# Designing a minibinder for an AbrB/MazE/SpoVT family protein

The target is an AbrB/MazE/SpoVT family DNA-binding domain-containing protein from Halobacteria.

Target sequence: MDAASLRDSTQILLPAEALEGIRGDLDEQFTLTIRQEDEQVRIIGSPVEIKDASDFLTRNGIAVA

Starting binder: SPPAKIEFNSKIFVDKLISEIKKEGKKSGDWKKVASEVESYMIESLKALIDLINENKSYSAKEKAELFNEIGAAKDLFYFKVKQVLKAQ

The two are predicted to dock like this:
């Protein structure tokens, strides 16, 4: 089963400032598509990939709320 | 800063799962095994979404209900379509 086939179903929108300083690490550790959209960043992946990325962000002090 | 927002498309999710079943079933010939493996992945994926939604402190009860409805729709649609694929084999 290829997890890549499920990309595009799940997205997280974050303020661009929330990813400052860790975007490189996020890109390196996860198979995600990250699109810069002015004041927001759109992280696109599968549900499992997005959950794992969210856990990584939280562990690095980047709470979304 | 505004909180993160999750977007989940149940139709895209299910269409990709069914496409995977069709592709791997044609390749292996073991349609029941392929469907079972994809079902397990579907369940794991939906659990990850439920966890993600429940961890987000900024969702209202209404927003959570709407997302959980979309998850339920994905599950229902998956089983409906899987049944059709397996019947055709």
């Amino acid at each position: 089963m290829d997890a890549a086939s499920l990309r595009d179903s799940t997205q997280i929108l974050l303020p661009a400032e929330a990813l400052e300083g860790i975007r490189g690490d996020l890109d390196e550790q996860f198979t995600l598509t990250i699109r810069q959209e002015d004041e927001q960043v759109r992280i696109i992946g599968s549900p499992v990939e997005i959950k794992d990325a969210s856990d990584f962000l939280t562990r690095n002090g980047i709470a979304v709320a | 800063s505004p909180p993160a927002k999750i977007e989940f498309n149940s139709k895209i999710f299910v269409d990709k799962l069914i496409s995977e079943i069709k592709k791997e079933g044609k390749k292996s010939g073991d349609w029941k095994k392929v469907a079972s493996e994809v079902e397990s992945y579907m369940i794991e994926s939906l659990k990850a979404l439920i966890d993600l939604i429940n961890e987000n402190k900024s969702y209202s009860a209404k927003e959570k209900a709407e997302l959980f409805n979309e998850i339920g729709a994905a599950k229902d649609l998956f089983y409906f379509k899987v049944k059709q694929v397996l019947k055709a084999q």

Every structure and binding effect here is predicted by computer rather than measured.

## Round 1: F13->M

F13, in the binder's first helix, rests against target S9 and P47. What happens when it becomes methionine?

Predicted affinity rises, and this design becomes the current lead. M13 keeps target P47 and trades S9 for L6, while binder P3, A4 and I6 gain contacts. A flexible, nonpolar side chain may fit better between target L6 and P47 than a rigid ring.

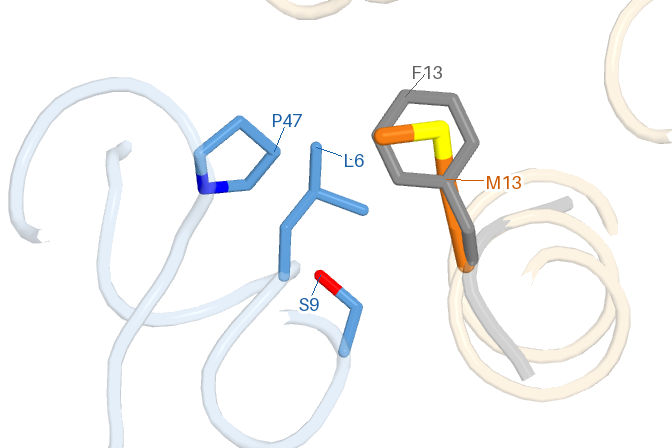
F13->M, with the old side chain gray, the new one orange, and target L6, S9 and P47 blue. Only one of the repeated predictions is pictured each time, with dashes for its possible hydrogen bonds; only those that persist from model to model count as bonds in the text.

## Round 2: P2->I

P2, in the binder's opening loop, lies against target P15. How does isoleucine fare there?

Predicted affinity falls sharply, so P2 stays. No reliable bound arrangement emerges. Proline may help shape this loop, though its contact with the target hardly explains so large a loss.

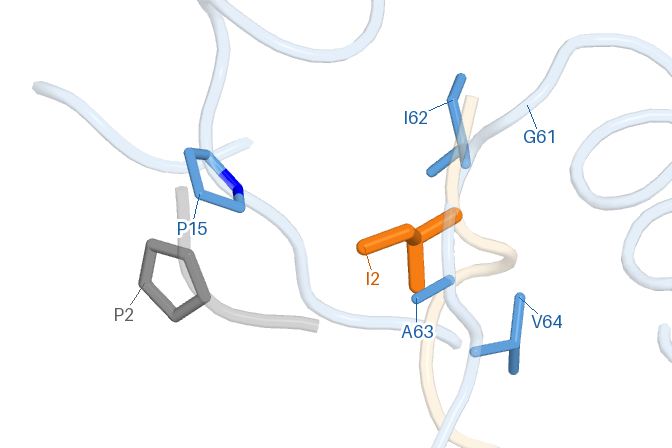
P2->I overlaid on the earlier pose, near target P15 and G61 to V64.

## Round 3: P3->S

Next along the loop, binder P3 touches target A63 and A65. What does serine do?

The calculation strongly disfavors it, and the current lead stands. The binder can no longer be placed with confidence, and the old contacts leave the cause unclear.

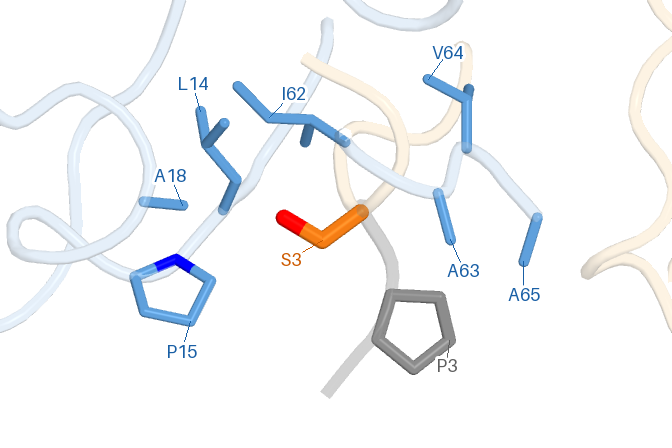
P3->S overlaid on the earlier pose, near target P15, A63 and A65.

## Round 4: K5->Q + Y41->M

K5, on the binder's strand, shares a backbone hydrogen bond with target L13. Y41, in its second helix, touches target M1 and L6 and hydrogen-bonds to the backbone of D2 and A3. What follows from changing both?

The pair is predicted to diminish binding greatly and is dropped. No dependable complex is modelled. Losing the tyrosine hydroxyl may contribute, but the two effects cannot be separated.

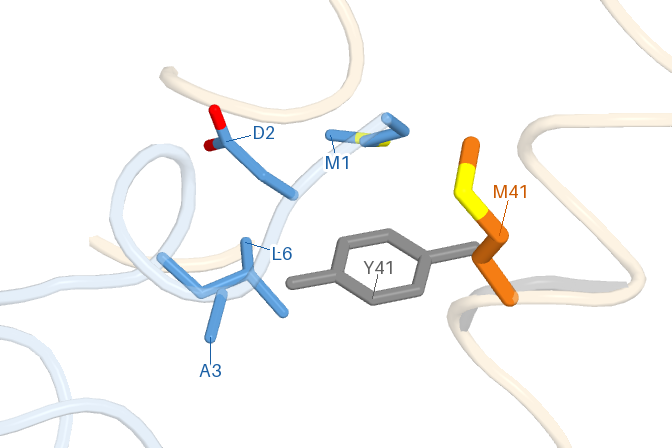
Y41->M overlaid on the earlier pose, beside target M1, D2, A3 and L6.

## Round 5: N56->F

N56, in the loop after the binder's second helix, only grazes target V64. How does phenylalanine compare?

Predicted affinity increases, and F56 joins the current lead. The ring lies against target V64 and A65, probably covering nonpolar surface that asparagine suits poorly. Elsewhere, binder S1 and K5 gain contacts while P2 and P3 lose some.

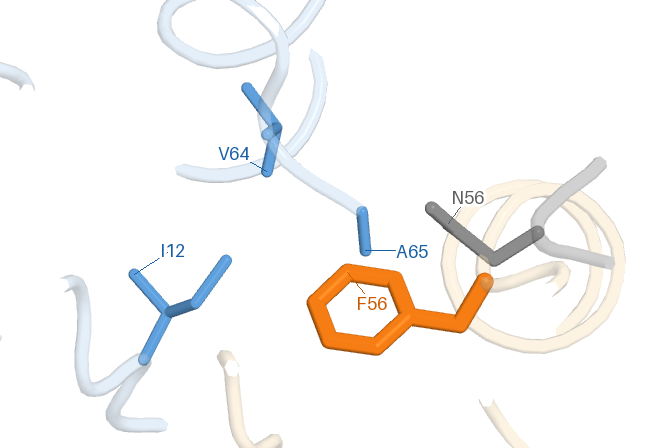
N56->F near target I12, V64 and A65, with the old binder overlaid on the new pose.

## Round 6: I6->Y + E44->D + S45->E

On the binder's strand, I6 brushes target Q11. In its second helix, E44 skims target V48 and S45 meets target P47. What do these three mutations do together?

The variant is predicted to bind more tightly, and all three carry forward. Y6 nestles among target I12, I50, V64 and A65 and hydrogen-bonds to S54. E45 touches target L6, P47 and V48 and hydrogen-bonds to the V48 backbone, while D44 makes no lasting contact.

Tyrosine plausibly fills a nonpolar hollow with a polar rim, and glutamate suits the exposed backbone amides at the start of a target helix. This round alone cannot divide the credit.

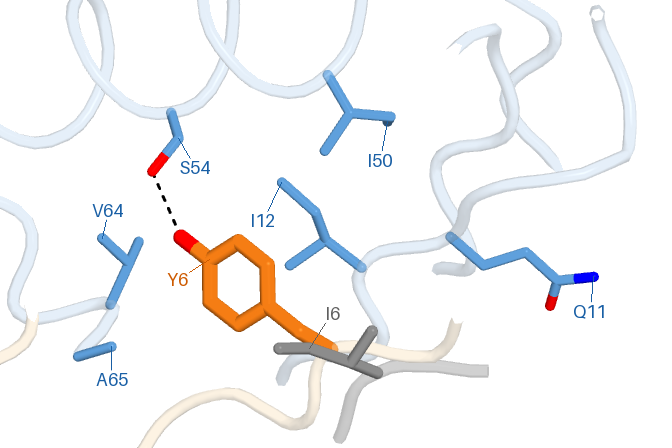
I6->Y among target Q11, I12, I50, S54, V64 and A65.

## Round 7: E7->G + L52->W

Binder strand residue E7 pairs with the backbone of target Q11 and forms a salt bridge with R42. Binder L52, in the second helix, leans on target K51 and S54. What if one shrinks and the other grows?

Predicted affinity decreases steeply, and neither mutation is kept. With no trustworthy pose, a lost salt bridge, a floppier strand and crowding by tryptophan are all possible causes.

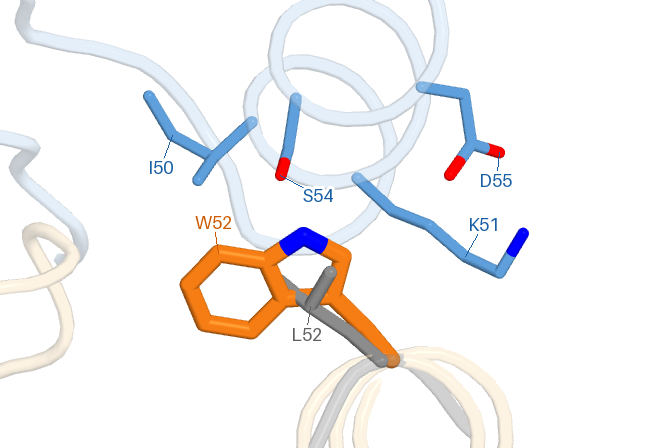
L52->W overlaid on the earlier pose, facing target I50, K51, S54 and D55.

## Round 8: F8->Y

F8, on the binder's strand, contacts target S9. Does adding a hydroxyl matter?

The variant is predicted to bind far more weakly, so F8 remains. No convincing complex emerges, perhaps because the hydroxyl lacks room or a hydrogen-bond partner.

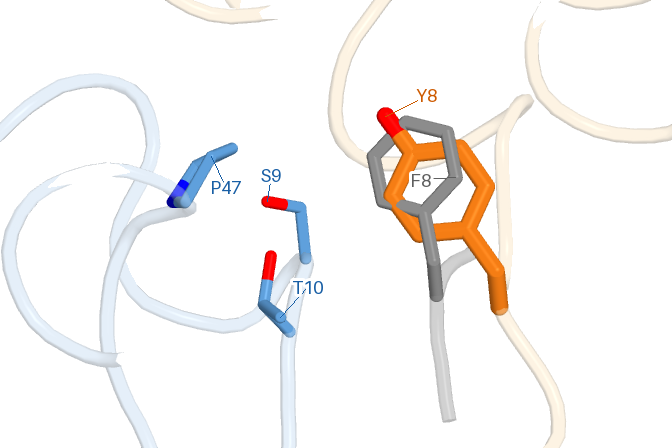
F8->Y overlaid on the earlier pose, near target S9, T10 and P47.

## Round 9: K5->Q + M13->F + Y41->M

Binder K5 pairs with target L13, binder M13 touches target L6 and P47, and binder Y41 engages target M1, D2, A3 and L6. How does the round 4 pair fare in the current lead with F13 restored?

Predicted affinity falls, and the set is discarded. Q5 keeps the backbone bond, and F13 touches target L6, S9 and P47. M41 reaches target M1, D2 and L6 but lacks tyrosine's hydrogen bonds. That loss and the reversal of round 1 may both contribute.

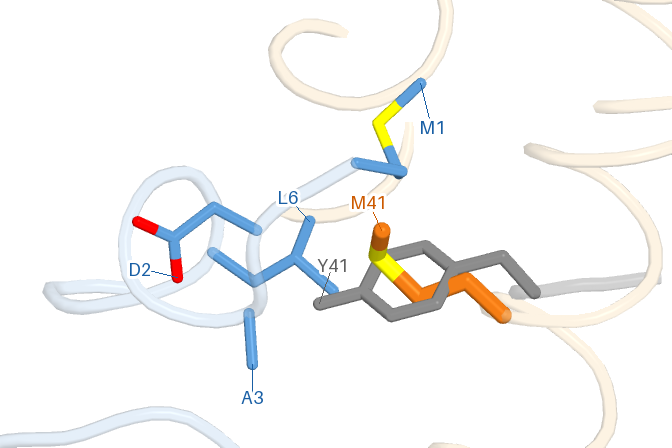
Y41->M beside target M1, D2, A3 and L6.

## Round 10: Y6->I

Binder Y6 contacts target I12, I50, S54, V64 and A65. What happens when it alone reverts?

The calculation disfavors the reversion, so Y6 stays. I6 merely brushes target Q11, and the hydrogen bond to target S54 disappears. This suggests that tyrosine's reach and hydroxyl supply at least part of the gain in round 6.

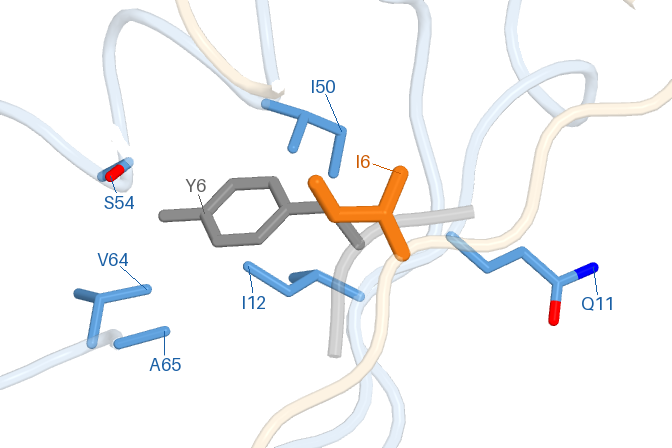
Y6->I among target Q11, I12, I50, S54, V64 and A65.

## Round 11: P3->K + S58->Q

In the binder's loops, P3 now only skims target A63 and V64, and S58 grazes target A65. What do lysine and glutamine change?

Together they are predicted to boost binding, and both enter the current lead. Q58 rests against target A65 and shares a backbone hydrogen bond with it, whereas K3 makes only glancing contacts. A firmer hold on the target's tail is a plausible reason, though neither mutation is tested alone.

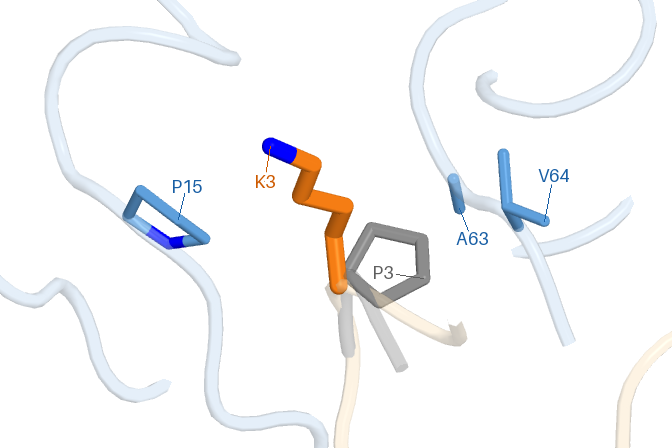
P3->K near target P15, A63 and V64.

## Round 12: F56->A

Binder loop residue F56 lies against target A65. What comes of trimming it to alanine?

Predicted affinity falls a long way, and F56 is retained. A56 scarcely reaches target A65, and binder Y6 and L52 lose contacts too. The ring probably braces this whole patch.

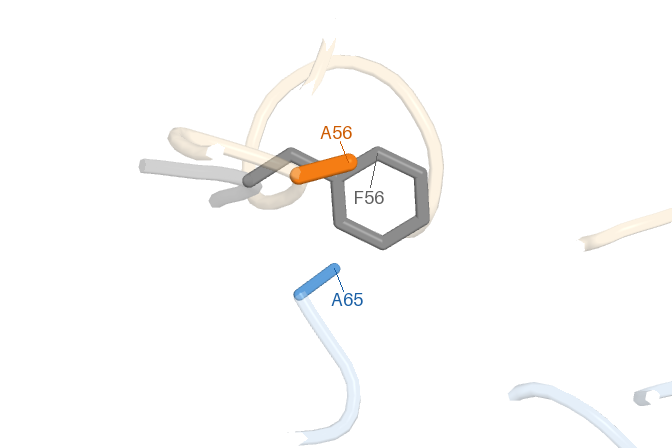
F56->A beside target A65.

## Round 13: E7->M

Binder E7 pairs with target Q11 through its backbone and with R42 through its charge. How does uncharged methionine do?

It is heavily disfavored by the calculation, leaving the current lead unchanged. No reliable pose results. Methionine can still make backbone bonds, so the missing salt bridge is the likelier cause, consistent with round 7.

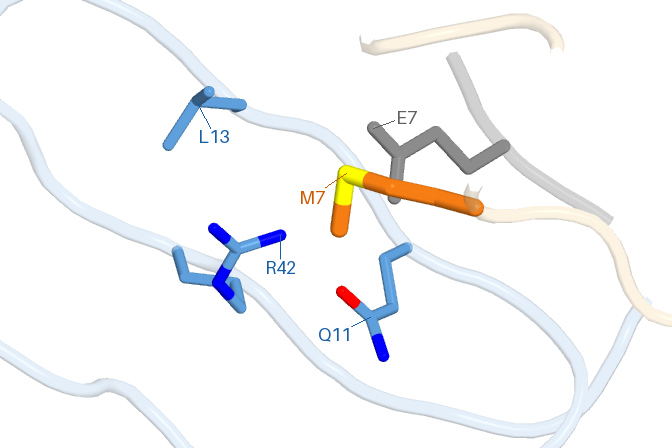
E7->M overlaid on the earlier pose, near target Q11, L13 and R42.

## Round 14: N9->Y

Just past the binder's strand, N9 shares a backbone hydrogen bond with target S9. What is the effect of tyrosine?

Predicted affinity decreases sharply, so N9 stays. The binder's placement becomes uncertain. A bulky ring may disturb the turn into the first helix, but the backbone contact alone does not explain the result.

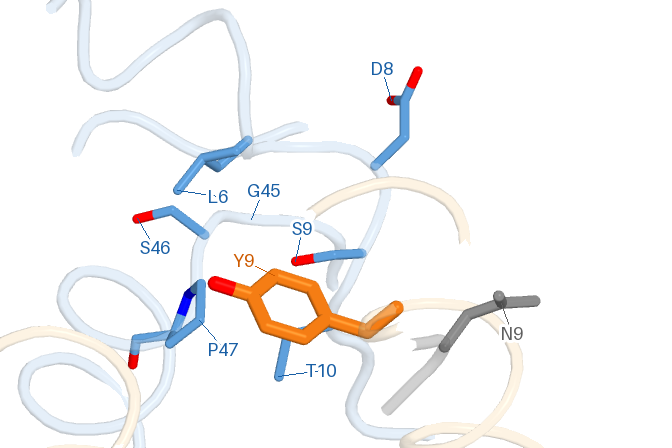
N9->Y overlaid on the earlier pose, near target D8, S9, T10 and P47.

## Round 15: L52->F

Binder L52 sits against K51 and S54 on a target helix. What does phenylalanine do here?

This mutation is predicted to diminish binding severely and is not kept. As with the tryptophan variant, no dependable complex emerges, suggesting that the space between the helices cannot take an aromatic ring.

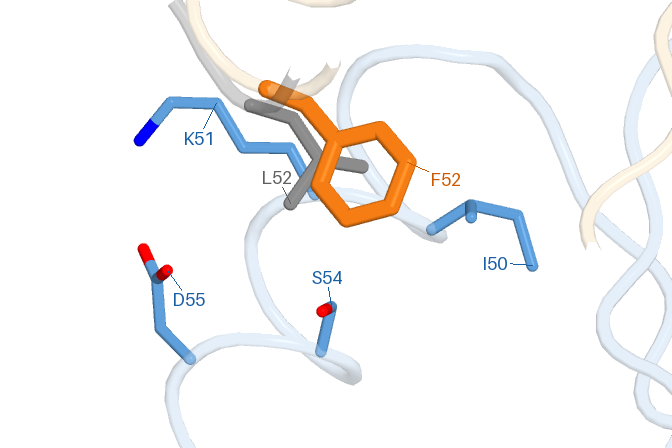
L52->F facing target I50, K51, S54 and D55.

## Round 16: Y41->D + L49->I

In the binder's second helix, Y41 covers target M1 and L6, and L49 touches target P47. How do aspartate and isoleucine compare?

The variant is predicted to bind much more weakly and is set aside. D41 has no stable target contact, I49 touches target T10 and P47, and binder Y6 loses target I12 and S54. A short, charged side chain probably suits the nonpolar patch poorly, although I49 may share the blame.

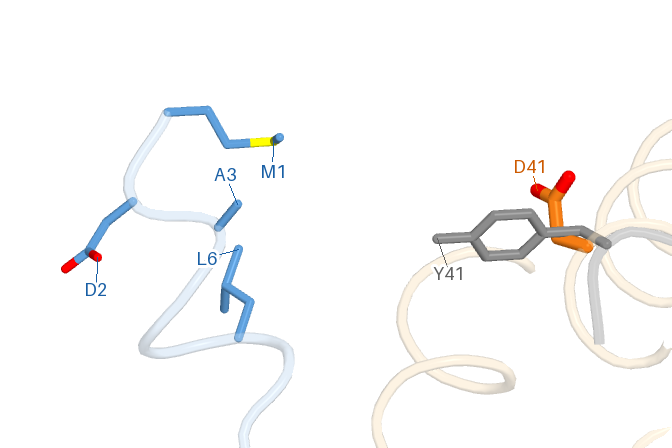
Y41->D beside target M1, D2, A3 and L6.

## The final design

The best design comes from round 11, with predicted affinity far above that of the starting binder. It carries P3->K + I6->Y + F13->M + E44->D + S45->E + N56->F + S58->Q.

Final binder: SPKAKYEFNSKIMVDKLISEIKKEGKKSGDWKKVASEVESYMIDELKALIDLINEFKQYSAKEKAELFNEIGAAKDLFYFKVKQVLKAQ

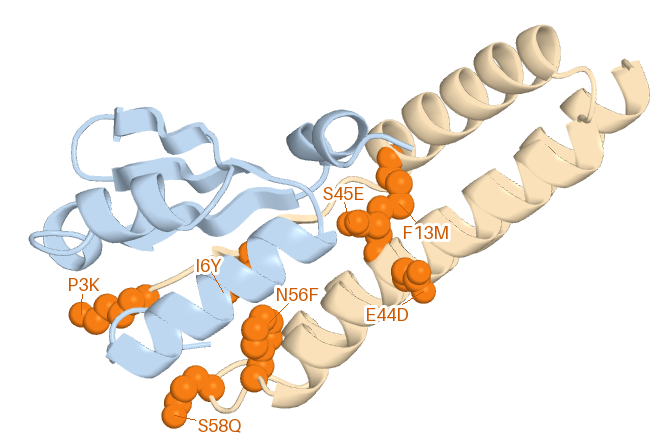
The final complex, with the target pale blue, the binder pale orange and side chains that differ from the start as orange spheres.

## What this target wants

The predictions favor a binder whose backbone pairs with target S9, Q11 and L13. Along that stretch they prefer tyrosine at binder position 6 to reach target I12, I50 and S54, glutamate at 7 to meet target R42, and binder F8 and N9 left intact.

Around target M1, L6, P47 and V48, the favored designs use flexible M13, aromatic Y41 and hydrogen-bonding E45. Binder L52 fits against the target helix, while binder F56 and the backbone of residues 57 to 59 hold target A65. The support for E45 and Q58 comes only from combined mutations.

The calculations argue against aromatic rings at binder positions 9 and 52, a hydroxyl on F8, removing the charge of E7 and shrinking Y6 or F56. They also disfavor P2->I, P3->S and every tested combination that replaces Y41.